Engineer: Which surface of our target, an ABM domain-containing protein, does this nanobody cover?

The target sequence is: MNTEFTPYYAVIFTSIQTETTEGYAEMSQQMEDLAKVQKGFLGIDSARNTIGITVSYWETLEAIQQWKQHTDHLIAQQKGIKNWYAYYNVKICKVEREYDFSKK

The starting nanobody is: EVQVVESGGGLVQPGGSLRLSCAASGFSSSFSIASFAWYRQAPGNQHERVAIIWFGGLEDYRDSVKGRFTISRDNAKNTGYLQMNSLKSEDTAVYYCATRLSFRGKPPRGYLYWGQGTQVTVSS

Co-folded model of the target and the binder:
């Protein structure tokens, strides 16, 4: 019986919002719903306090490129997005190893 | 240890049907199956994924099998299924089940557990 680690990719979106966030929750939900149906999507984690961090996980760089095309299209349609963020940054990372712990 | 066991392969005529099963065991009740995926490999070719189903039931299929293959799962039995209808000679391959485990909703995304495969042969 074989267990195999296959490297995969993480997209780290880090952001700081302005006080102007009208429409943000709807767009954020729309993007998450769209991501869940993309080929190669492996999951998403997010947290926000003063700074927002969203990490999405993907099987391949090709899957990320296809996802970027979808998000670029949605962003082009969204008139409020210029006002939501004071700052954001995207890092595309290869996950070459992972370690976990779980109680039996 | 985690075990993945496929069954249900065989010889069938074109247009026929087969149902593959994938049973996963050997893990504590703190784990669940995050996904079941079916891969196939024909002689001289690389593995290709034909279908995947996640815990919540979201499915994805390779274009060449859409409308003919249906993936499903029974979470109570830790078992995944692949219903293969309208089989064609090009579907001839060894079919492998691969699973991911989730501990309390946190899947170790890079680790896949593989079975040893079951032969599907579609021939006149």
């Amino acid at each position: 019986m074989n267990t195999e680690f296959t490297p995969y990719y993480a997209v780290i979106f880090t952001s700081i919002q302005t006080e102007t966030t009208e429409g943000y929750a709807e767009m954020s939900q729309q993007m998450e719903d769209l991501a869940k149906v993309q080929k190669g999507f492996l999951g998403i984690d997010s947290a926000r306090n003063t700074i927002g961090i969203t990490v999405s996980y993907w099987e391949t760089l090709e899957a990320i490129q296809q996802w970027k095309q979808h998000t670029d299209h949605l962003i082009a349609q969204q008139k409020g997005i210029k006002n939501w963020y004071a700052y954001y940054n995207v890092k595309i990372c290869k996950v070459e190893r992972e370690y976990d712990f779980s109680k039996k | 240890e985690v075990q993945v066991v496929e069954s249900g392969g065989g010889l069938v005529q074109p247009g026929g049907s087969l149902r593959l099963s994938c049973a996963a065991s050997g893990f504590s009740s703190s784990f669940s199956i995050a996904s079941f995926a079916w891969y196939r490999q024909a002689p001289g070719n690389q593995h290709e994924r034909v279908a995947i189903i996640w815990f919540g039931g979201l499915e994805d299929y390779r274009d060449s099998v859409k409308g003919r293959f249906t993936i499903s799962r029974d979470n109570a039995k830790n078992t995944g299924y692949l219903q293969m209808n309208s089989l064609k000679s090009e579907d001839t391959a060894v079919y492998y089940c691969a699973t991911r485990l989730s501990f309390r909703g946190k899947p170790p995304r890079g680790y896949l557990y593989w079975g040893q495969g079951t032969q599907v042969t579609v021939s006149s």

Analyst: The modelled site takes in the target's N-terminal strand, a helix end with its adjoining loop and strands, and part of the C-terminal tail. All structures and binding outcomes here are computed, and none has been measured. Numbering runs sequentially along each chain rather than by an antibody scheme. Each variant is compared with the parent sequence, meaning the best design so far.

Engineer: After G110H/Y111L in CDR3, does the nanobody bind more or less avidly?

Analyst: Less avidly, the prediction suggests, so the start remains the parent sequence. Neither design can be placed reliably on the target, so contacts offer no explanation.

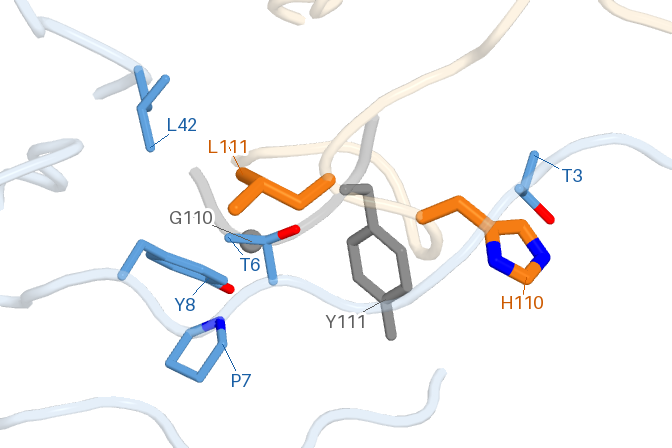
G110H/Y111L near target T3, T6, Y8 and L42, with the old binder overlaid on the new pose, old side chains gray, new ones orange and target residues blue. The close-ups each come from a single predicted structure, whose polar contacts are dashed; a bond that most other predictions lack is treated as absent in the text.

Engineer: Does the P108S variant, in the same loop, bind more tightly?

Analyst: No, predicted binding is essentially unchanged, and proline stays. The binder's placement is uncertain with either residue.

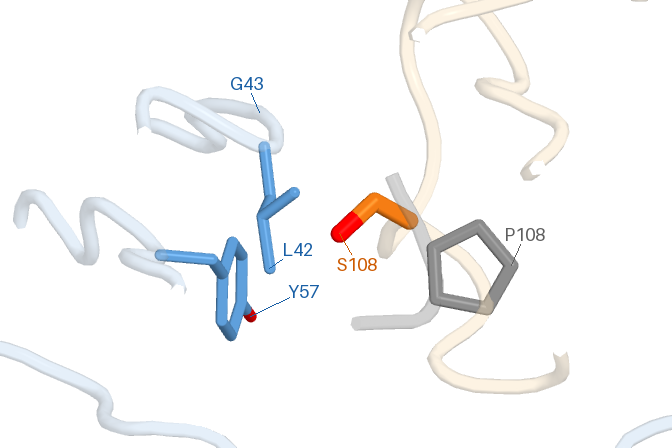
P108S near target L42, G43 and Y57, with the old binder overlaid on the new pose.

Engineer: Does the neighbouring replacement P107L leave binding intact?

Analyst: Yes, and it is predicted to improve it. The binder now has a credible pose, with L107 resting against target Y57. Leucine offers that aromatic ring a hydrophobic partner, and removing proline may also free the loop's backbone to fit. This becomes the parent sequence.

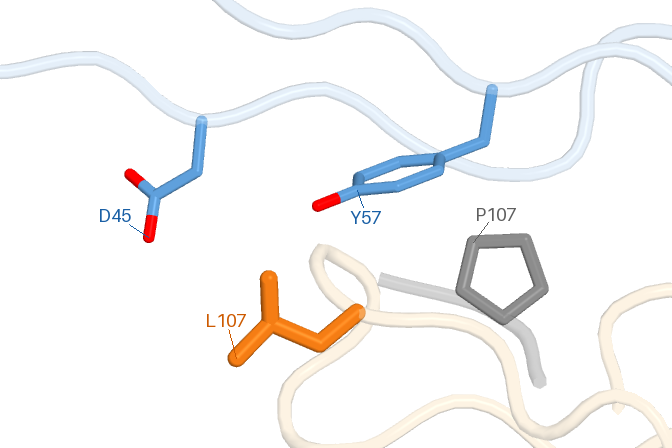
P107L near target D45 and Y57, with the old binder overlaid on the new pose.

Engineer: After F31M/P108T, is binding stronger or weaker?

Analyst: Weaker, by prediction, and the pose becomes uncertain. In the parent sequence, F31 in CDR1 only grazes target S102, whereas P108 nestles among target Y8, L42 and Y57, its backbone hydrogen-bonding to Y8. Losing that fit is the likelier cause, though the replacements are not separated.

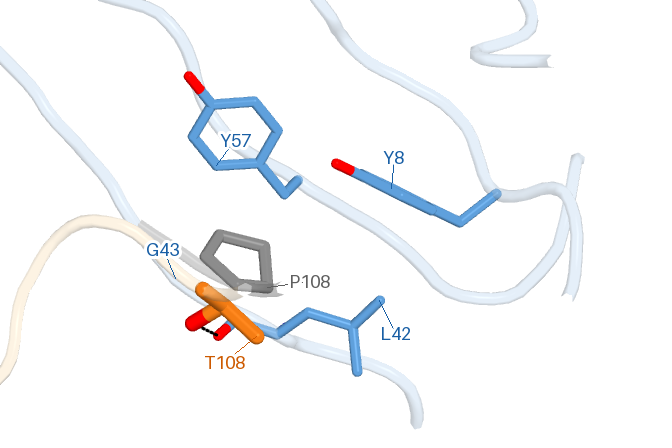
P108T near target Y8, L42 and Y57.

Engineer: Does the CDR3 variant R109H/L112Y bind more tightly than the parent sequence?

Analyst: No, computed binding is weaker. Binder R109's salt bridge to target D100 becomes a hydrogen bond, and binder W114 loses its hydrogen bond to target E4. Y112 keeps leucine's contacts with target E4 and T6, and both it and binder W54 gain hydrogen bonds to target E59. Those gains apparently fail to cover the losses.

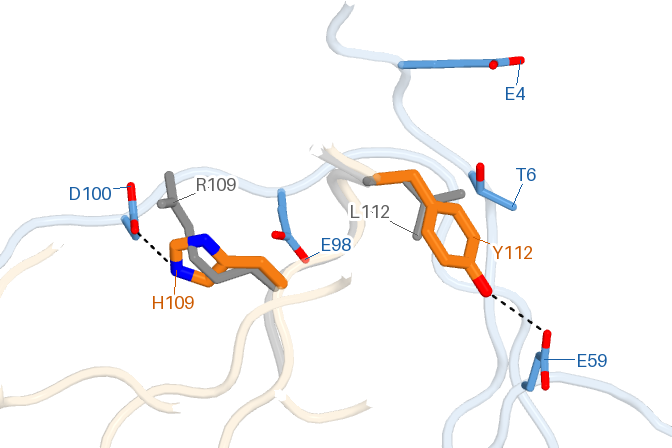
R109H/L112Y near target E4, T6, E59 and D100.

Engineer: Does W54L/G110L leave binding intact?

Analyst: No, it is predicted to impair it severely, leaving no dependable pose. W54 in CDR2 normally lies against target K39 and G40, while binder G110 hydrogen-bonds through its backbone to target T6 and E98. Leucine may be a poor substitute for the broad ring, disturb that backbone fit, or both.

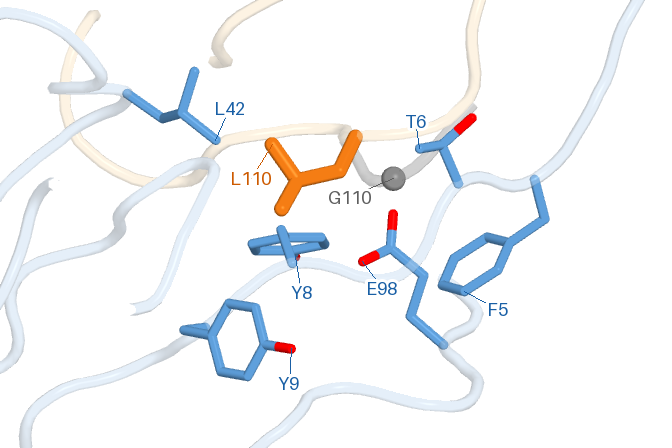
G110L near target F5, T6, Y8 and E98, with the variant overlaid on the earlier design's pose.

Engineer: With R109S/L112W, does the nanobody bind more or less avidly?

Analyst: Less avidly, in the model. Serine trades the salt bridge with target D100 for a hydrogen bond to target E98. W112 keeps the backbone bond to target E4 but leaves T6. Binder Y111 gains contact with target E98, while binder P108 stops leaning on target Y8. Lost charge pairing and looser packing could both contribute.

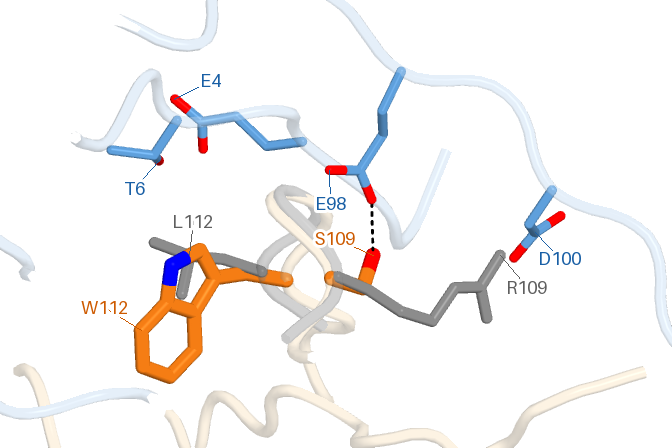
R109S/L112W near target E4, T6, E98 and D100.

Engineer: Does K106M/L107N, also in CDR3, give tighter binding?

Analyst: No, binding is expected to weaken. Methionine preserves the backbone bond to target I44 but loses lysine's packing and salt bridge with target D45. Asparagine hydrogen-bonds to D45 instead of covering target Y57. This patch seems to prefer a positive charge beside a hydrophobic side chain.

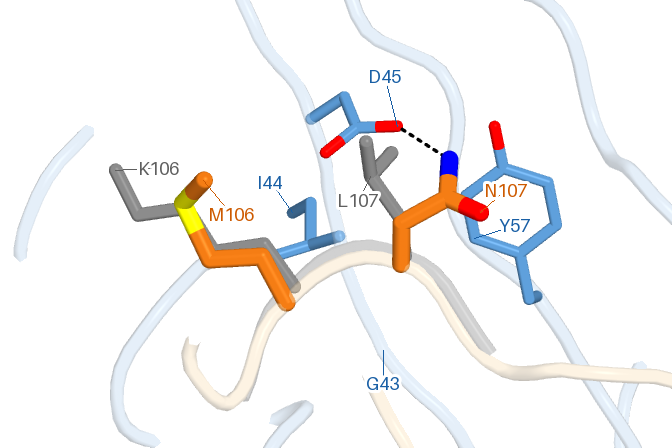
K106M/L107N near target I44, D45 and Y57.

Engineer: Does binding hold up with L58S/G110M?

Analyst: Yes, and the prediction improves. In CDR2, L58 lies against target V37, Q38 and K39; serine keeps the K39 contact and hydrogen-bonds to Q38's backbone, plausibly suiting this polar loop. M110 retains glycine's backbone bonds and fills space between target F5–Y8 and V95–E98. Binder W54 also gains a hydrogen bond to target E59. Either replacement could be responsible, and both enter the parent sequence.

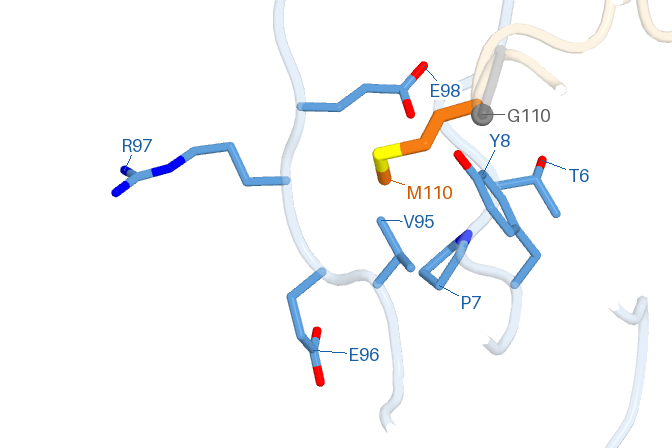
G110M near target T6–Y8 and V95–E98.

Engineer: After S58L/M110V, is binding more or less avid?

Analyst: Far less avid, as modelled. Leucine gives up the hydrogen bond to target Q38, and binder W54 loses its bond to target E59. Valine keeps the backbone bonds, but its packing shrinks to target F5, Y8 and E98. Its branching near the backbone may fit poorly, compounding the loss of serine.

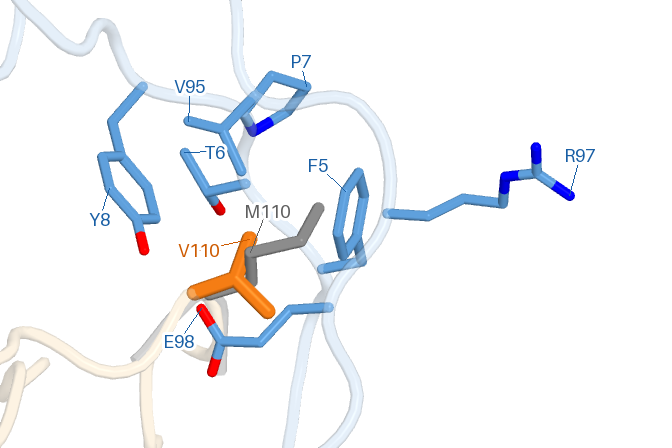
M110V near target F5, Y8 and E98.

Engineer: Does the S58Y/S102Y variant bind more tightly?

Analyst: No, predicted binding is much weaker, and the placement becomes unreliable. Binder S58 fits against target Q38 and K39, while binder S102 in CDR3 just brushes target L42. Tyrosine may be too bulky at either position.

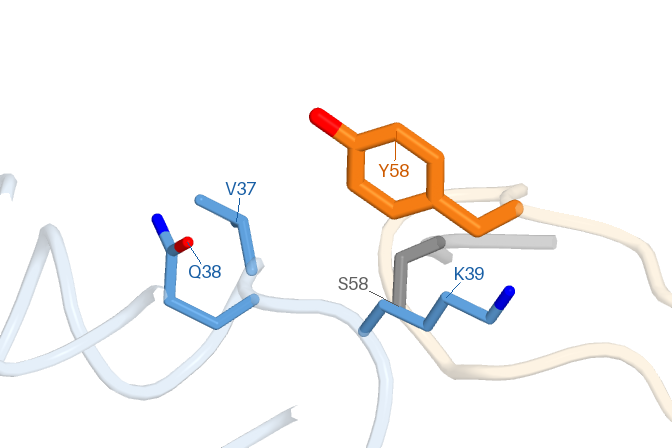
S58Y near target V37, Q38 and K39.

Engineer: Does D60E/Y113A leave binding intact?

Analyst: No, computed binding falls sharply, with no trustworthy pose. In the parent sequence, D60 in CDR2 forms a salt bridge with target K39, and Y113 in CDR3 covers target T3. Glutamate keeps the charge but lengthens its reach, and alanine removes the ring. Either could matter.

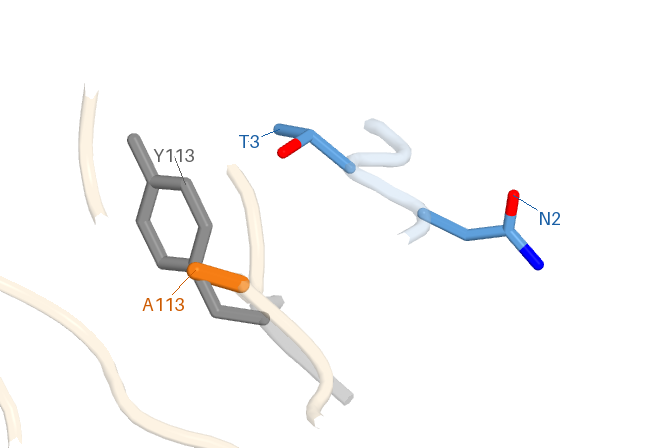
Y113A near target N2 and T3.

Engineer: After K106Y/L112R, does the nanobody bind more or less avidly?

Analyst: Much less avidly, according to the prediction. Y106 touches target I44 and D45 but loses the backbone bond to the former and the salt bridge to the latter. R112 adds a salt bridge to target E4 and a hydrogen bond to T6, while binder R100 and W114 gain packing along that strand. The losses at 106 may outweigh all this, though arginine could carry its own cost.

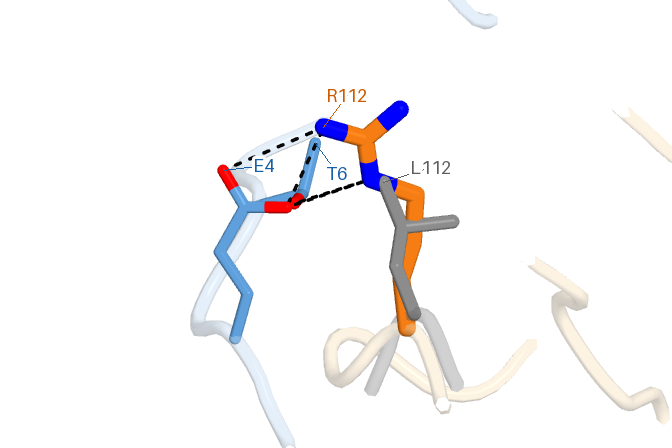
L112R near target E4 and T6.

Engineer: Does M110G/L112T bind more tightly than the parent sequence?

Analyst: Yes, it is predicted to, and both replacements carry forward. Threonine keeps the backbone bond to target E4 and exchanges leucine's packing against target T6 for a hydrogen bond, a natural pairing of small polar residues. Glycine sheds methionine's packing but retains the backbone bonds, and binder W114 loses its hydrogen bond to target E4. Methionine's extensive contact thus looks dispensable, although neither replacement is isolated.

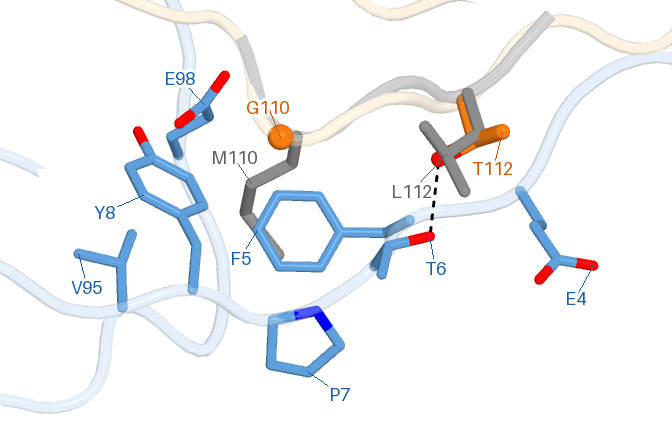
M110G/L112T near target E4, T6, Y8 and E98.

Engineer: Does R109E leave binding intact?

Analyst: Yes, essentially untouched in the prediction, and arginine stays. The salt bridge to target D100 gives way to neighbouring negative charges, so the contacts don't explain this tolerance. It cautions against blaming the earlier paired setbacks on that bridge alone.

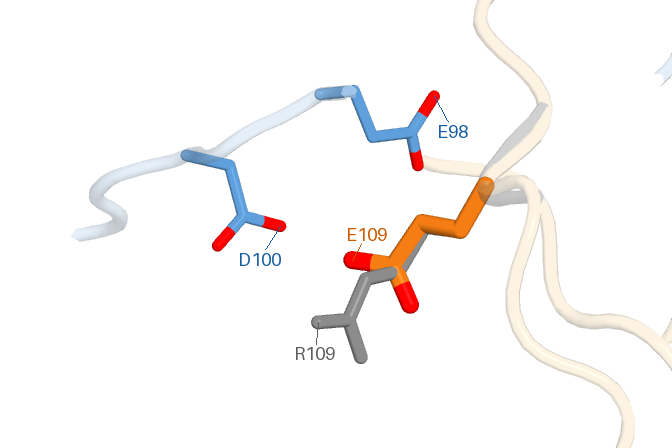
R109E near target E98 and D100.

Engineer: After R100Y in the binder's CDR3, is binding stronger or weaker?

Analyst: Weaker, the model suggests. Like arginine, tyrosine hydrogen-bonds to target T6's backbone and touches target L42, but binder W54 loses its packing and hydrogen bond with target E59. The cost may be indirect, with the rigid ring shifting nearby contacts.

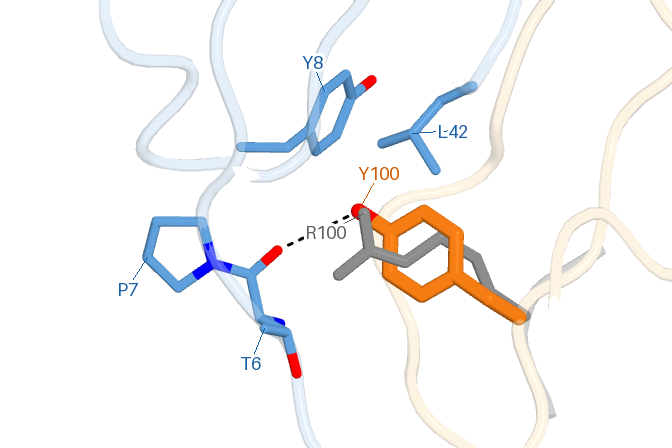
R100Y near target T6, P7, Y8 and L42.

Engineer: Does the G110Y/Y111I variant bind more tightly?

Analyst: No, modelled binding is weaker. Y110 spreads across target F5–Y8 and V95–E98, adding a hydrogen bond to E96's backbone, and binder W114 regains its bond to target E4. However, I111 keeps only the target T3 contact, where tyrosine also meets F5. Losing that aromatic pairing, or crowding position 110, may outweigh the gains.

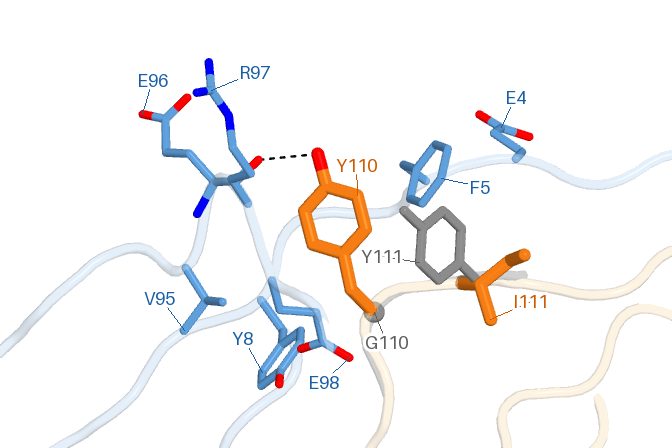
G110Y/Y111I near target F5, Y8, E96 and E98.

Engineer: Does D60T/Y113F preserve binding?

Analyst: No, it is expected to impair it. Threonine touches target K39 but cannot form aspartate's salt bridge, while phenylalanine still covers target T3. The lost charge is the more apparent cause, although the missing tyrosine hydroxyl could contribute.

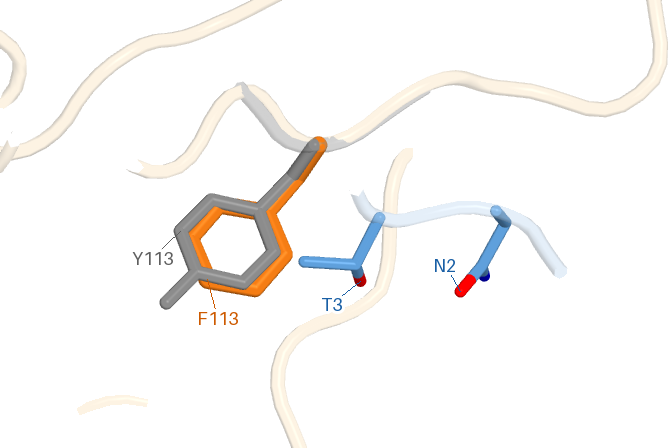
Y113F near target N2 and T3.

Engineer: After R100W/P108Q, is binding more or less avid?

Analyst: Far less avid, by prediction. W100 merely skims target T6, losing arginine's hydrogen bond there and its contact with target L42. Q108 retains L42 but loses target Y8 and Y57. Binder K106 also loses its backbone bond to target I44, suggesting that the loop is partly unseated.

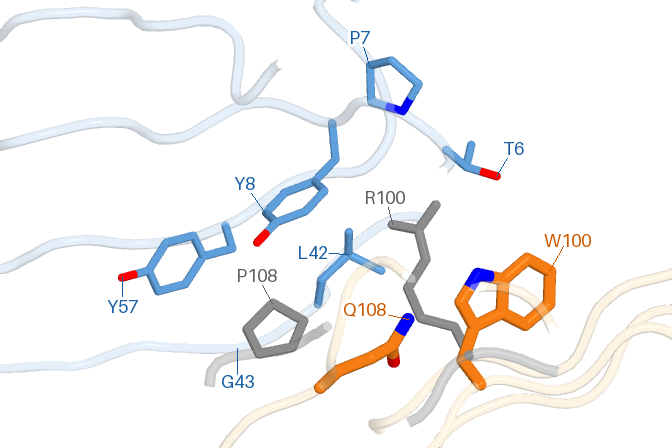
R100W/P108Q near target T6, Y8, L42 and Y57.

Engineer: Which design ranks best overall?

Analyst: The one carrying L58S/P107L/L112T, with position 110 back at glycine. Its predicted binding is far better than the start's, and its modelled interface is moderately confident.

Its sequence is: EVQVVESGGGLVQPGGSLRLSCAASGFSSSFSIASFAWYRQAPGNQHERVAIIWFGGSEDYRDSVKGRFTISRDNAKNTGYLQMNSLKSEDTAVYYCATRLSFRGKLPRGYTYWGQGTQVTVSS

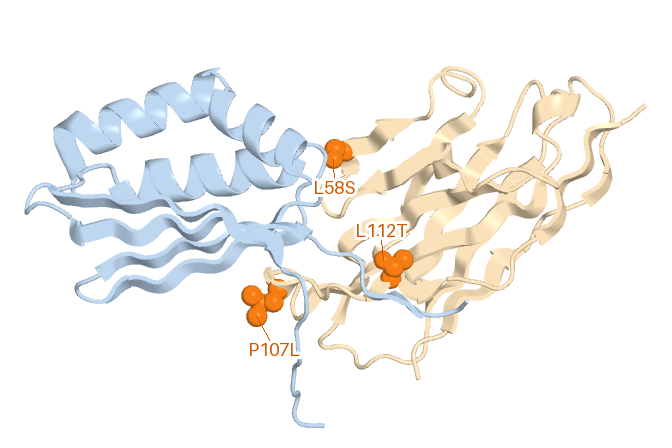
The whole final complex, with the target pale blue, the binder pale orange and the L58S/P107L/L112T side chains as orange spheres.

Engineer: What does this target want from a binder?

Analyst: The predictions favor backbone pairing, with binder G110, T112 and framework W114 running along target T6, E4 and N2, and binder K106 meeting target I44. They favor hydrophobic L107 and P108 around target Y57, with leucine's benefit shown by a single replacement, and aromatic residues at binder 111 and 113 over the target's N-terminal strand.

Around that core, they favor small polar side chains at binder 58 and 112, arginine at 100, and tryptophan at 54. Complementary charges pair binder K106 with target D45, binder D60 with target K39, and framework R49 with target E59, though R49 is never varied. The charge at binder 109 appears negotiable.

Most of this evidence comes from paired replacements, but the predictions argue against large rings at binder 58, 100 and 112, removing the charges at 60 and 106, or enlarging 110 simply to add contact.